The target is a protein tyrosine phosphatase from a Gemmatimonadota bacterium.

Target sequence: MNQPESVSVLFVCLGNICRSPLAEGVFRGLVAEADLEDRFRVDSAGTGAYHVGEAPDARSVAVALEHGVQLTGLARQVTPKDLQSFDWVVAMDSSNRRALEALAGPEGKRRIRLLREFDPEGPGADVPDPYYGGPEGFQDVYQMVDRACRNLLEEIAPQT

Starting minibinder sequence: SRLRRLTRKAVIAAARAADDQETKGQREAALSLLNIMVKLLQAPPGEQPEVIEEARQLLERVRGRLSGEKAEEALRAVQAVVRQ

Backbone model:
């Protein structure tokens, strides 16, 4: 075999400029630290189209850089094909999850998880939308995302 | 590159300055510095001179509107970038 099996992960929020690009960047960074880059395909998308084509919000970029995380890509809207092709579809909040479930058929619903199901400091809670809040909201979001993504990686990483 | 390293420092400094401002208008001014530094960080090399010139003009417009130690650090960091 020239290439090991890979796991695909899609992070989803409303606009795909604040929370889900941050989750994508944090998770991709953890994958790289674990030397698993060729075992994962990581992406993000939004349930809405409000910001399609926009780069990540500068406030998310700043908090990510402060922690050594790079954000890339442009906002896009999630598609039914995404829900058929990604192994893990990870929603930032319960509204995102409900929108994804409405788009997914019964088969696709099993792939949808809430990010903070993996957060030991608030299991099953939402990652709040920081868009209209002050800068401290982005730091709080980073901490939630980092905690949850570490446990997510541990749960879904291939064994050697 | 030196430009990328300086720009990353300016992004972080501008974000900290925005968090430190007391009025909404001052915060918006600091966020404008943050936004232009992020734009520069993401710009292709061929577009960087134009973004640097935009940043220089923005710096001139916001000079004196911000206050505090974090604002001074952000202004110095952005100034170092625009002198490239």
């Amino acid at each position: 075999m020239n290439q090991p099996e890979s796991v695909s992960v899609l992070f989803v929020c409303l606009g795909n400029i604040c929370r889900s690009p941050l989750a994508e960047g944090v998770f991709r960074g953890l994958v790289a630290e674990a030397d698993l880059e060729d075992r994962f395909r990581v992406d993000s998308a939004g349930t809405g189209a409000y910001h399609v084509g926009e780069a990540p919000d500068a406030r998310s970029v700043a908090v990510a850089l402060e922690h050594g995380v790079q954000l890339t890509g442009l906002a896009r809207q999630v598609t039914p094909k995404d829900l058929q092709s990604f192994d893990w579809v990870v929603a930032m909040d319960s509204s995102n999850r409900r929108a994804l479930e409405a788009l997914a058929g019964p088969e696709g619903k099993r792939r949808i998880r809430l990010l903070r199901e993996f957060d030991p400091e608030g299991p099953g809670a939402d990652v709040p939308d920081p868009y209209y809040g002050g800068p401290e909201g982005f730091q709080d979001v980073y901490q939630m995302v980092d905690r949850a993504c570490r446990n997510l990686l541990e749960e879904i990483a291939p064994q050697t | 590159s030196r430009l990328r390293r300086l720009t990353r420092k300016a992004v972080i400094a501008a974000a900290r300055a925005a968090d430190d401002q007391e009025t909404k208008g001052q915060r918006e001014a600091a966020l404008s510095l943050l936004n232009i530094m992020v734009k520069l960080l993401q710009a292709p090399p061929g577009e960087q001179p134009e973004v640097i010139e935009e940043a220089r003009q923005l710096l001139e417009r916001v000079r004196g509107r911000l206050s505090g130690e974090k604002a001074e650090e952000a202004l110095r960091a952005v100034q170092a970038v625009v002198r490239q």

All structures and binding changes here come from computer prediction, and none has been measured in the lab.

The first mutant is R16N, in helix 1 of the binder, where R16 forms a salt bridge with target E66. The substitution is predicted to be harmful. N16 makes no lasting contact with the target, probably because it is too short to reach E66 and has no charge to attract it. The starting sequence remains the working design.

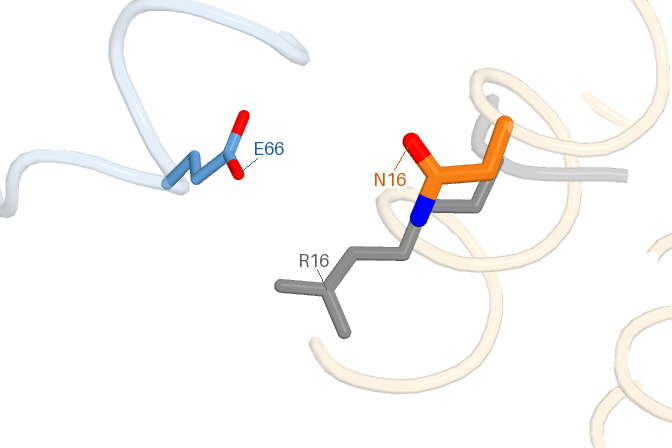
R16N beside target E66, with the old side chain in gray, the new one in orange and target residues in blue. Each close-up shows one of several predicted models, with close polar atoms joined by dashes; some don't hold up in repeat predictions, and the text doesn't count them.

R8I/D19H changes two helix 1 residues: R8, which rests on target L65, and D19, which meets target P135. The calculation sees essentially no difference, and neither substitution is kept. I8 still covers L65, while H19 touches P135 and E136 and hydrogen bonds to the P135 backbone. Extra contacts evidently need not add up to a predicted gain.

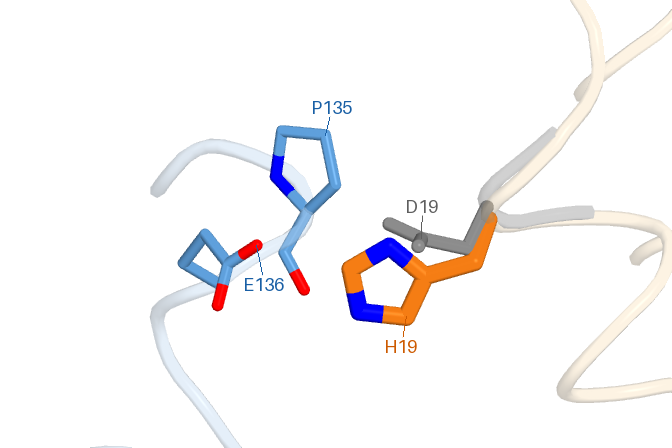
D19H with target P135 and E136.

R8L/V38F alters the same L65 contact along with V38 in binder helix 2, which sits against target A58 and V61. This is expected to be a much weaker binder, and the model cannot place it reliably. Position 8 has just accepted a similar aliphatic residue, so I suspect the phenylalanine is too bulky for the valine's spot, though the pair does not prove it.

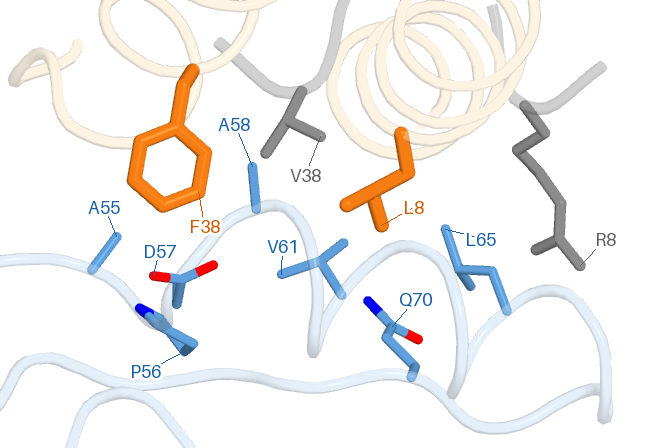
R8L/V38F with nearby target residues, including A58, V61 and L65.

R16S/L31A replaces the arginine paired with target E66 and a helix 2 leucine lying against target R59. The result is a predicted loss. Neither small residue keeps hold of the target, and binder L34 also loses touch with R59. Both shortened side chains could contribute, and their shares cannot be separated.

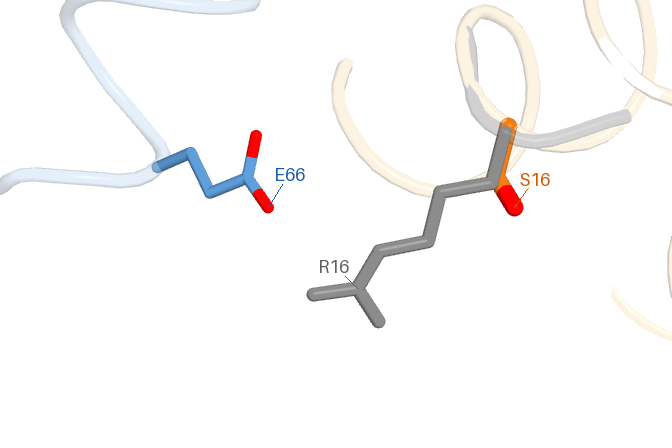
R16S with target E66.

In D20E/Q42F, the helix 1 aspartate has no regular partner on the target, and the helix 2 glutamine only grazes target A55 and V61. The mutant is strongly favored by the calculation and becomes the working design. E20 remains out of contact, but F42 settles against target A55, P56, V61, L71 and T72. Burying a ring in this largely nonpolar, loop-lined pocket is the likely explanation, although the two substitutions are not tested apart.

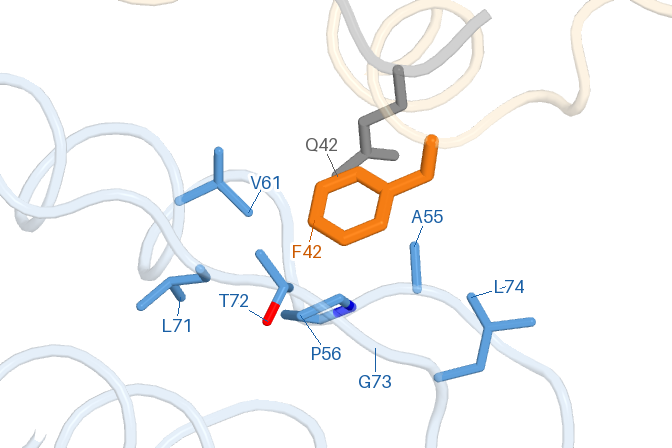
Q42F among target A55, P56, V61 and L71 through L74.

L34R puts a charge on helix 2, where the leucine now contacts target A58. It is predicted to be very harmful, leaving no trustworthy model of the complex. Alanine offers a guanidinium group nothing to pair with, and the positive charge of nearby target R59 may make matters worse.

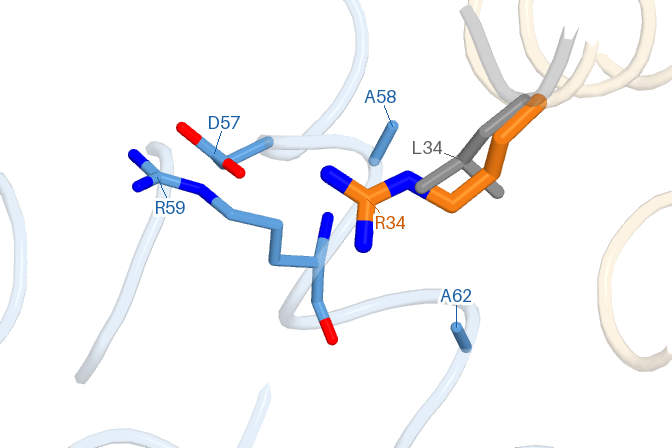
L34R laid onto the working design's pose, with target D57, A58, R59 and A62.

F42Y/E47R adds a hydroxyl to the ring in the A55/P56/V61/L71/T72 pocket and reverses a charge in binder helix 3, at a position with no persistent target contact. The outcome is a large predicted loss, and the binding mode becomes uncertain. The hydroxyl might be buried without a hydrogen bond partner, but an indirect effect of E47R cannot be excluded.

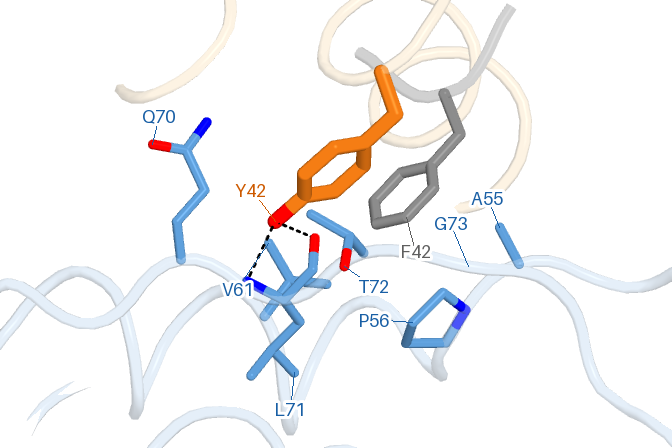
F42Y with target A55, P56, V61 and Q70 through G73.

L34I swaps the leucine against target A58 for its isomer. The calculation disfavors it. I34 still reaches A58, but helix 1 loses three interactions: I12 with target E66, the R16 salt bridge to E66, and D19 with target P135. Branching closer to the backbone may shift how the whole binder sits, which suggests that shape matters here as well as hydrophobicity.

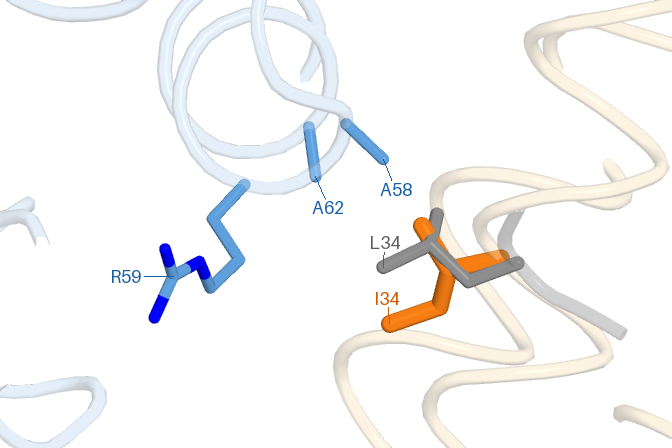
L34I with target A58, R59 and A62.

I12L makes the opposite swap in helix 1, where the isoleucine lies across target L65 and E66. It is predicted to be harmless, but with no clear benefit it is not kept. L12 touches the same two residues. The R16 salt bridge disappears, so that ion pair is apparently dispensable in some settings.

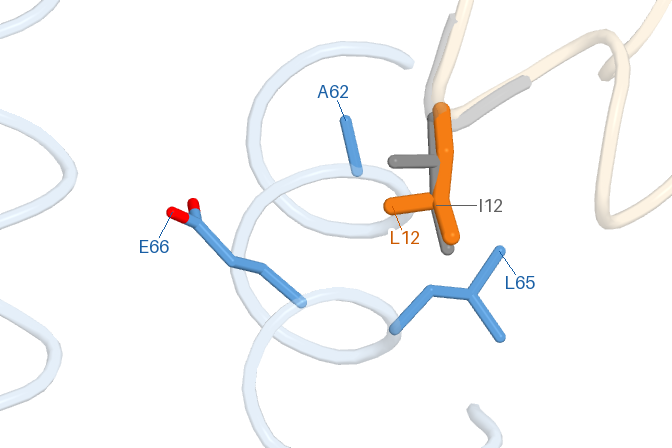
I12L with target A62, L65 and E66.

R8I now comes on its own. In the working design, R8 both leans on target L65 and hydrogen bonds to target Q70. Predicted binding is about unchanged, and R8 stays. I8 preserves the L65 contact, while binder R4 takes up a hydrogen bond to Q70, which may compensate for the one lost.

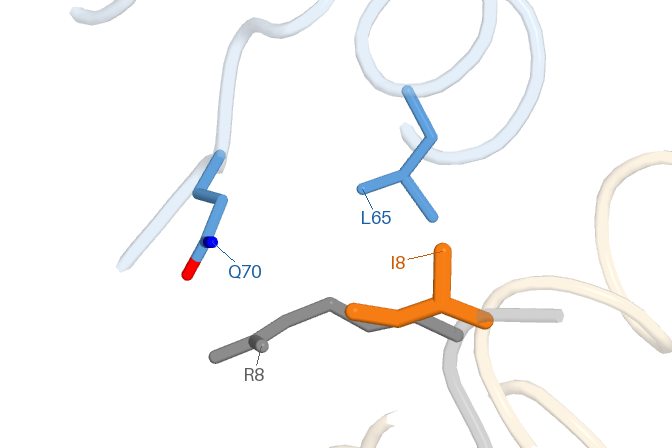
R8I with target L65 and Q70.

F42M replaces the ring that touches five target pocket residues with a flexible chain. This mutant is expected to be a weaker binder. M42 retains only V61, losing A55, P56, L71 and T72. Methionine is hydrophobic too, so the difference probably lies in the broad, rigid surface of the ring.

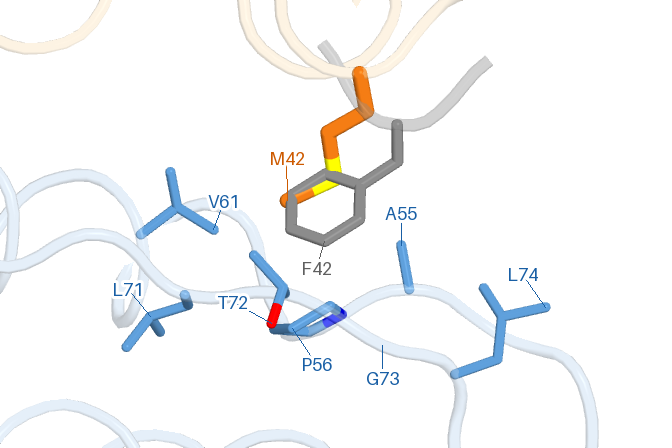
F42M with target A55, P56, V61 and L71 through L74.

R8E/I12R reverses the charge of the residue contacting target L65 and Q70, and puts a charge in place of the isoleucine on L65 and E66. The pair is predicted to be neutral and is not carried forward. E8 still touches L65, and R12 touches L65 and E66. Their methylene groups can plausibly supply the packing while the charged tips stay near solvent.

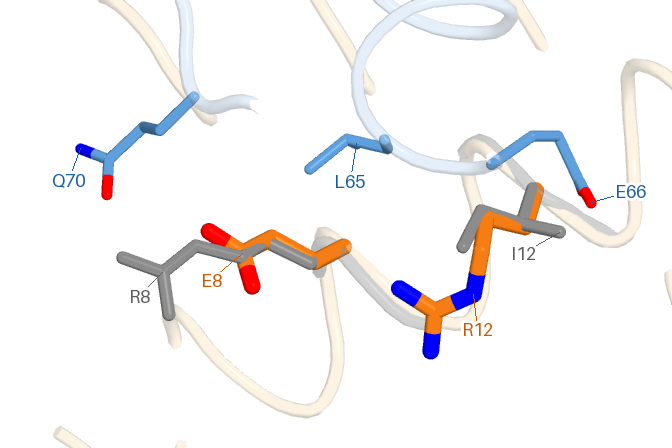
R8E/I12R with target L65, E66 and Q70.

F42W enlarges the ring nestled among target A55, P56, V61, L71 and T72. It gives a predicted gain and becomes the working design. W42 keeps all five contacts and adds a hydrogen bond to the backbone of target G73. The indole seems to suit both sides of the site's chemistry, offering a wide nonpolar face to the pocket and an NH to the loop.

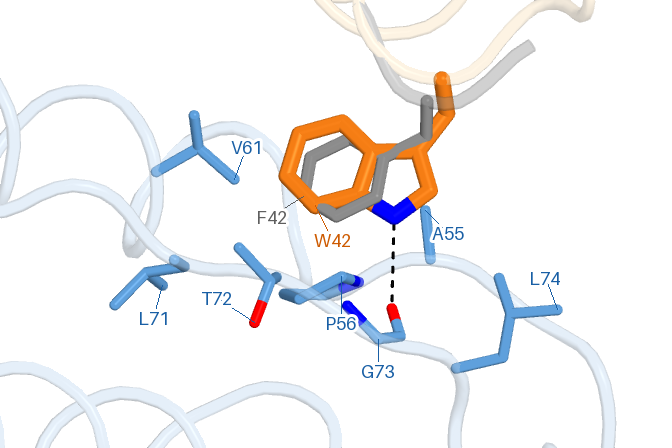
F42W with target A55, P56, V61 and L71 through L74.

I12L/V38L changes the isoleucine on target L65 and E66 together with the valine on target A58 and V61. It is heavily disfavored by the calculation, which finds no dependable binding mode. Since I12L alone was tolerated in the previous working design, V38L is the likelier cause. Taken with the V38F mutant, this suggests little room for anything larger than valine.

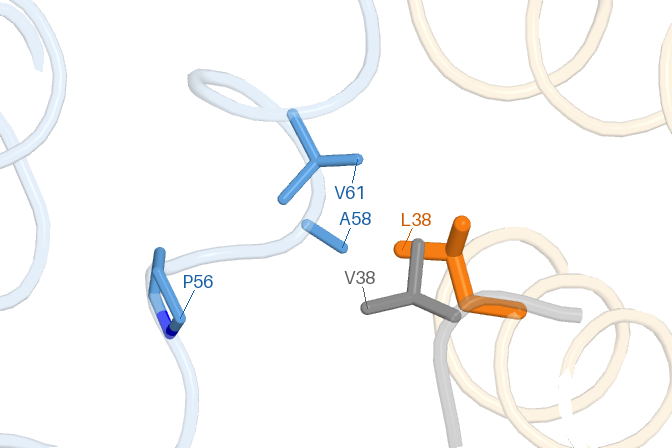
V38L with target P56, A58 and V61.

R16Y/W42N replaces both the salt bridge to target E66 and the tryptophan that fills the pocket and bonds to target G73. A much weaker binder is expected. Y16 still lies against E66 and hydrogen bonds to it, whereas N42 falls out of contact, and binder R8 loses its bond to target Q70. The emptied pocket is probably the main cost, though R16Y may share in it.

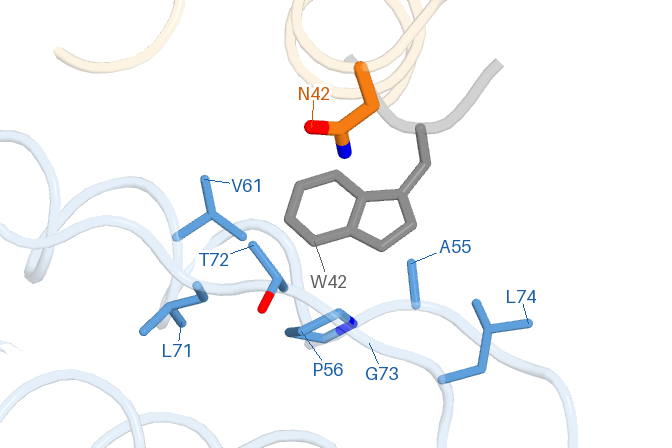
W42N with target A55, P56, V61 and L71 through L74.

R8A trims the arginine that contacts target L65 and Q70 down to a methyl group. The predicted loss is large. A8 hardly reaches L65, and binder W42 loses both its contact with target T72 and its hydrogen bond to G73. Because isoleucine and glutamate were tolerated here, the need seems to be enough side chain to cover L65, which may also help keep the distant tryptophan seated.

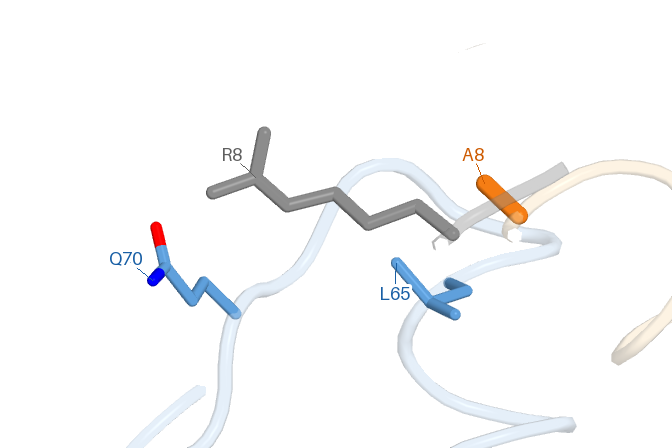
R8A with target L65 and Q70.

The best design overall is the start with D20E/Q42W. It is expected to be a much stronger binder than the starting sequence, and its interface is modelled with confidence.

Final sequence: SRLRRLTRKAVIAAARAADEQETKGQREAALSLLNIMVKLLWAPPGEQPEVIEEARQLLERVRGRLSGEKAEEALRAVQAVVRQ

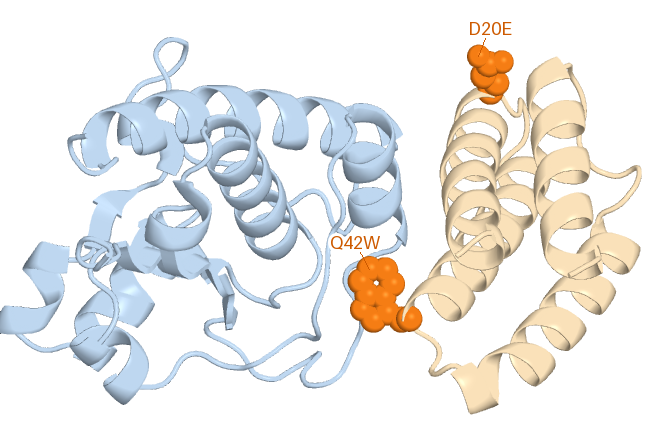
The final complex, with the target in pale blue, the binder in pale orange and the side chains that differ from the start as orange spheres.

For this target, the predictions favor a large hydrophobic ring at binder position 42, filling the pocket formed by target A55, P56, V61, L71 and T72. Tryptophan does best and also bonds to the G73 backbone, with phenylalanine next. Methionine is weaker, and tyrosine and asparagine fare badly, though each appears only in a double mutant. The rest of helix 2 appears to need a close fit: leucine at 34 against target A58 and R59, and valine at 38 against A58 and V61. Avoid arginine or isoleucine at 34, and probably anything bulkier at 38.

Helix 1 is more forgiving in the calculations. Position 8 needs enough bulk to cover target L65, whatever its charge, so avoid alanine. Position 12 accepts isoleucine, leucine or, alongside E8, arginine against L65 and E66. Position 16 favors arginine, which reaches E66, over short polar residues. Binder V11, against target A62 and L65, and D19, against target P135, complete the interface, but V11 is never varied and D19 is changed only within a neutral pair.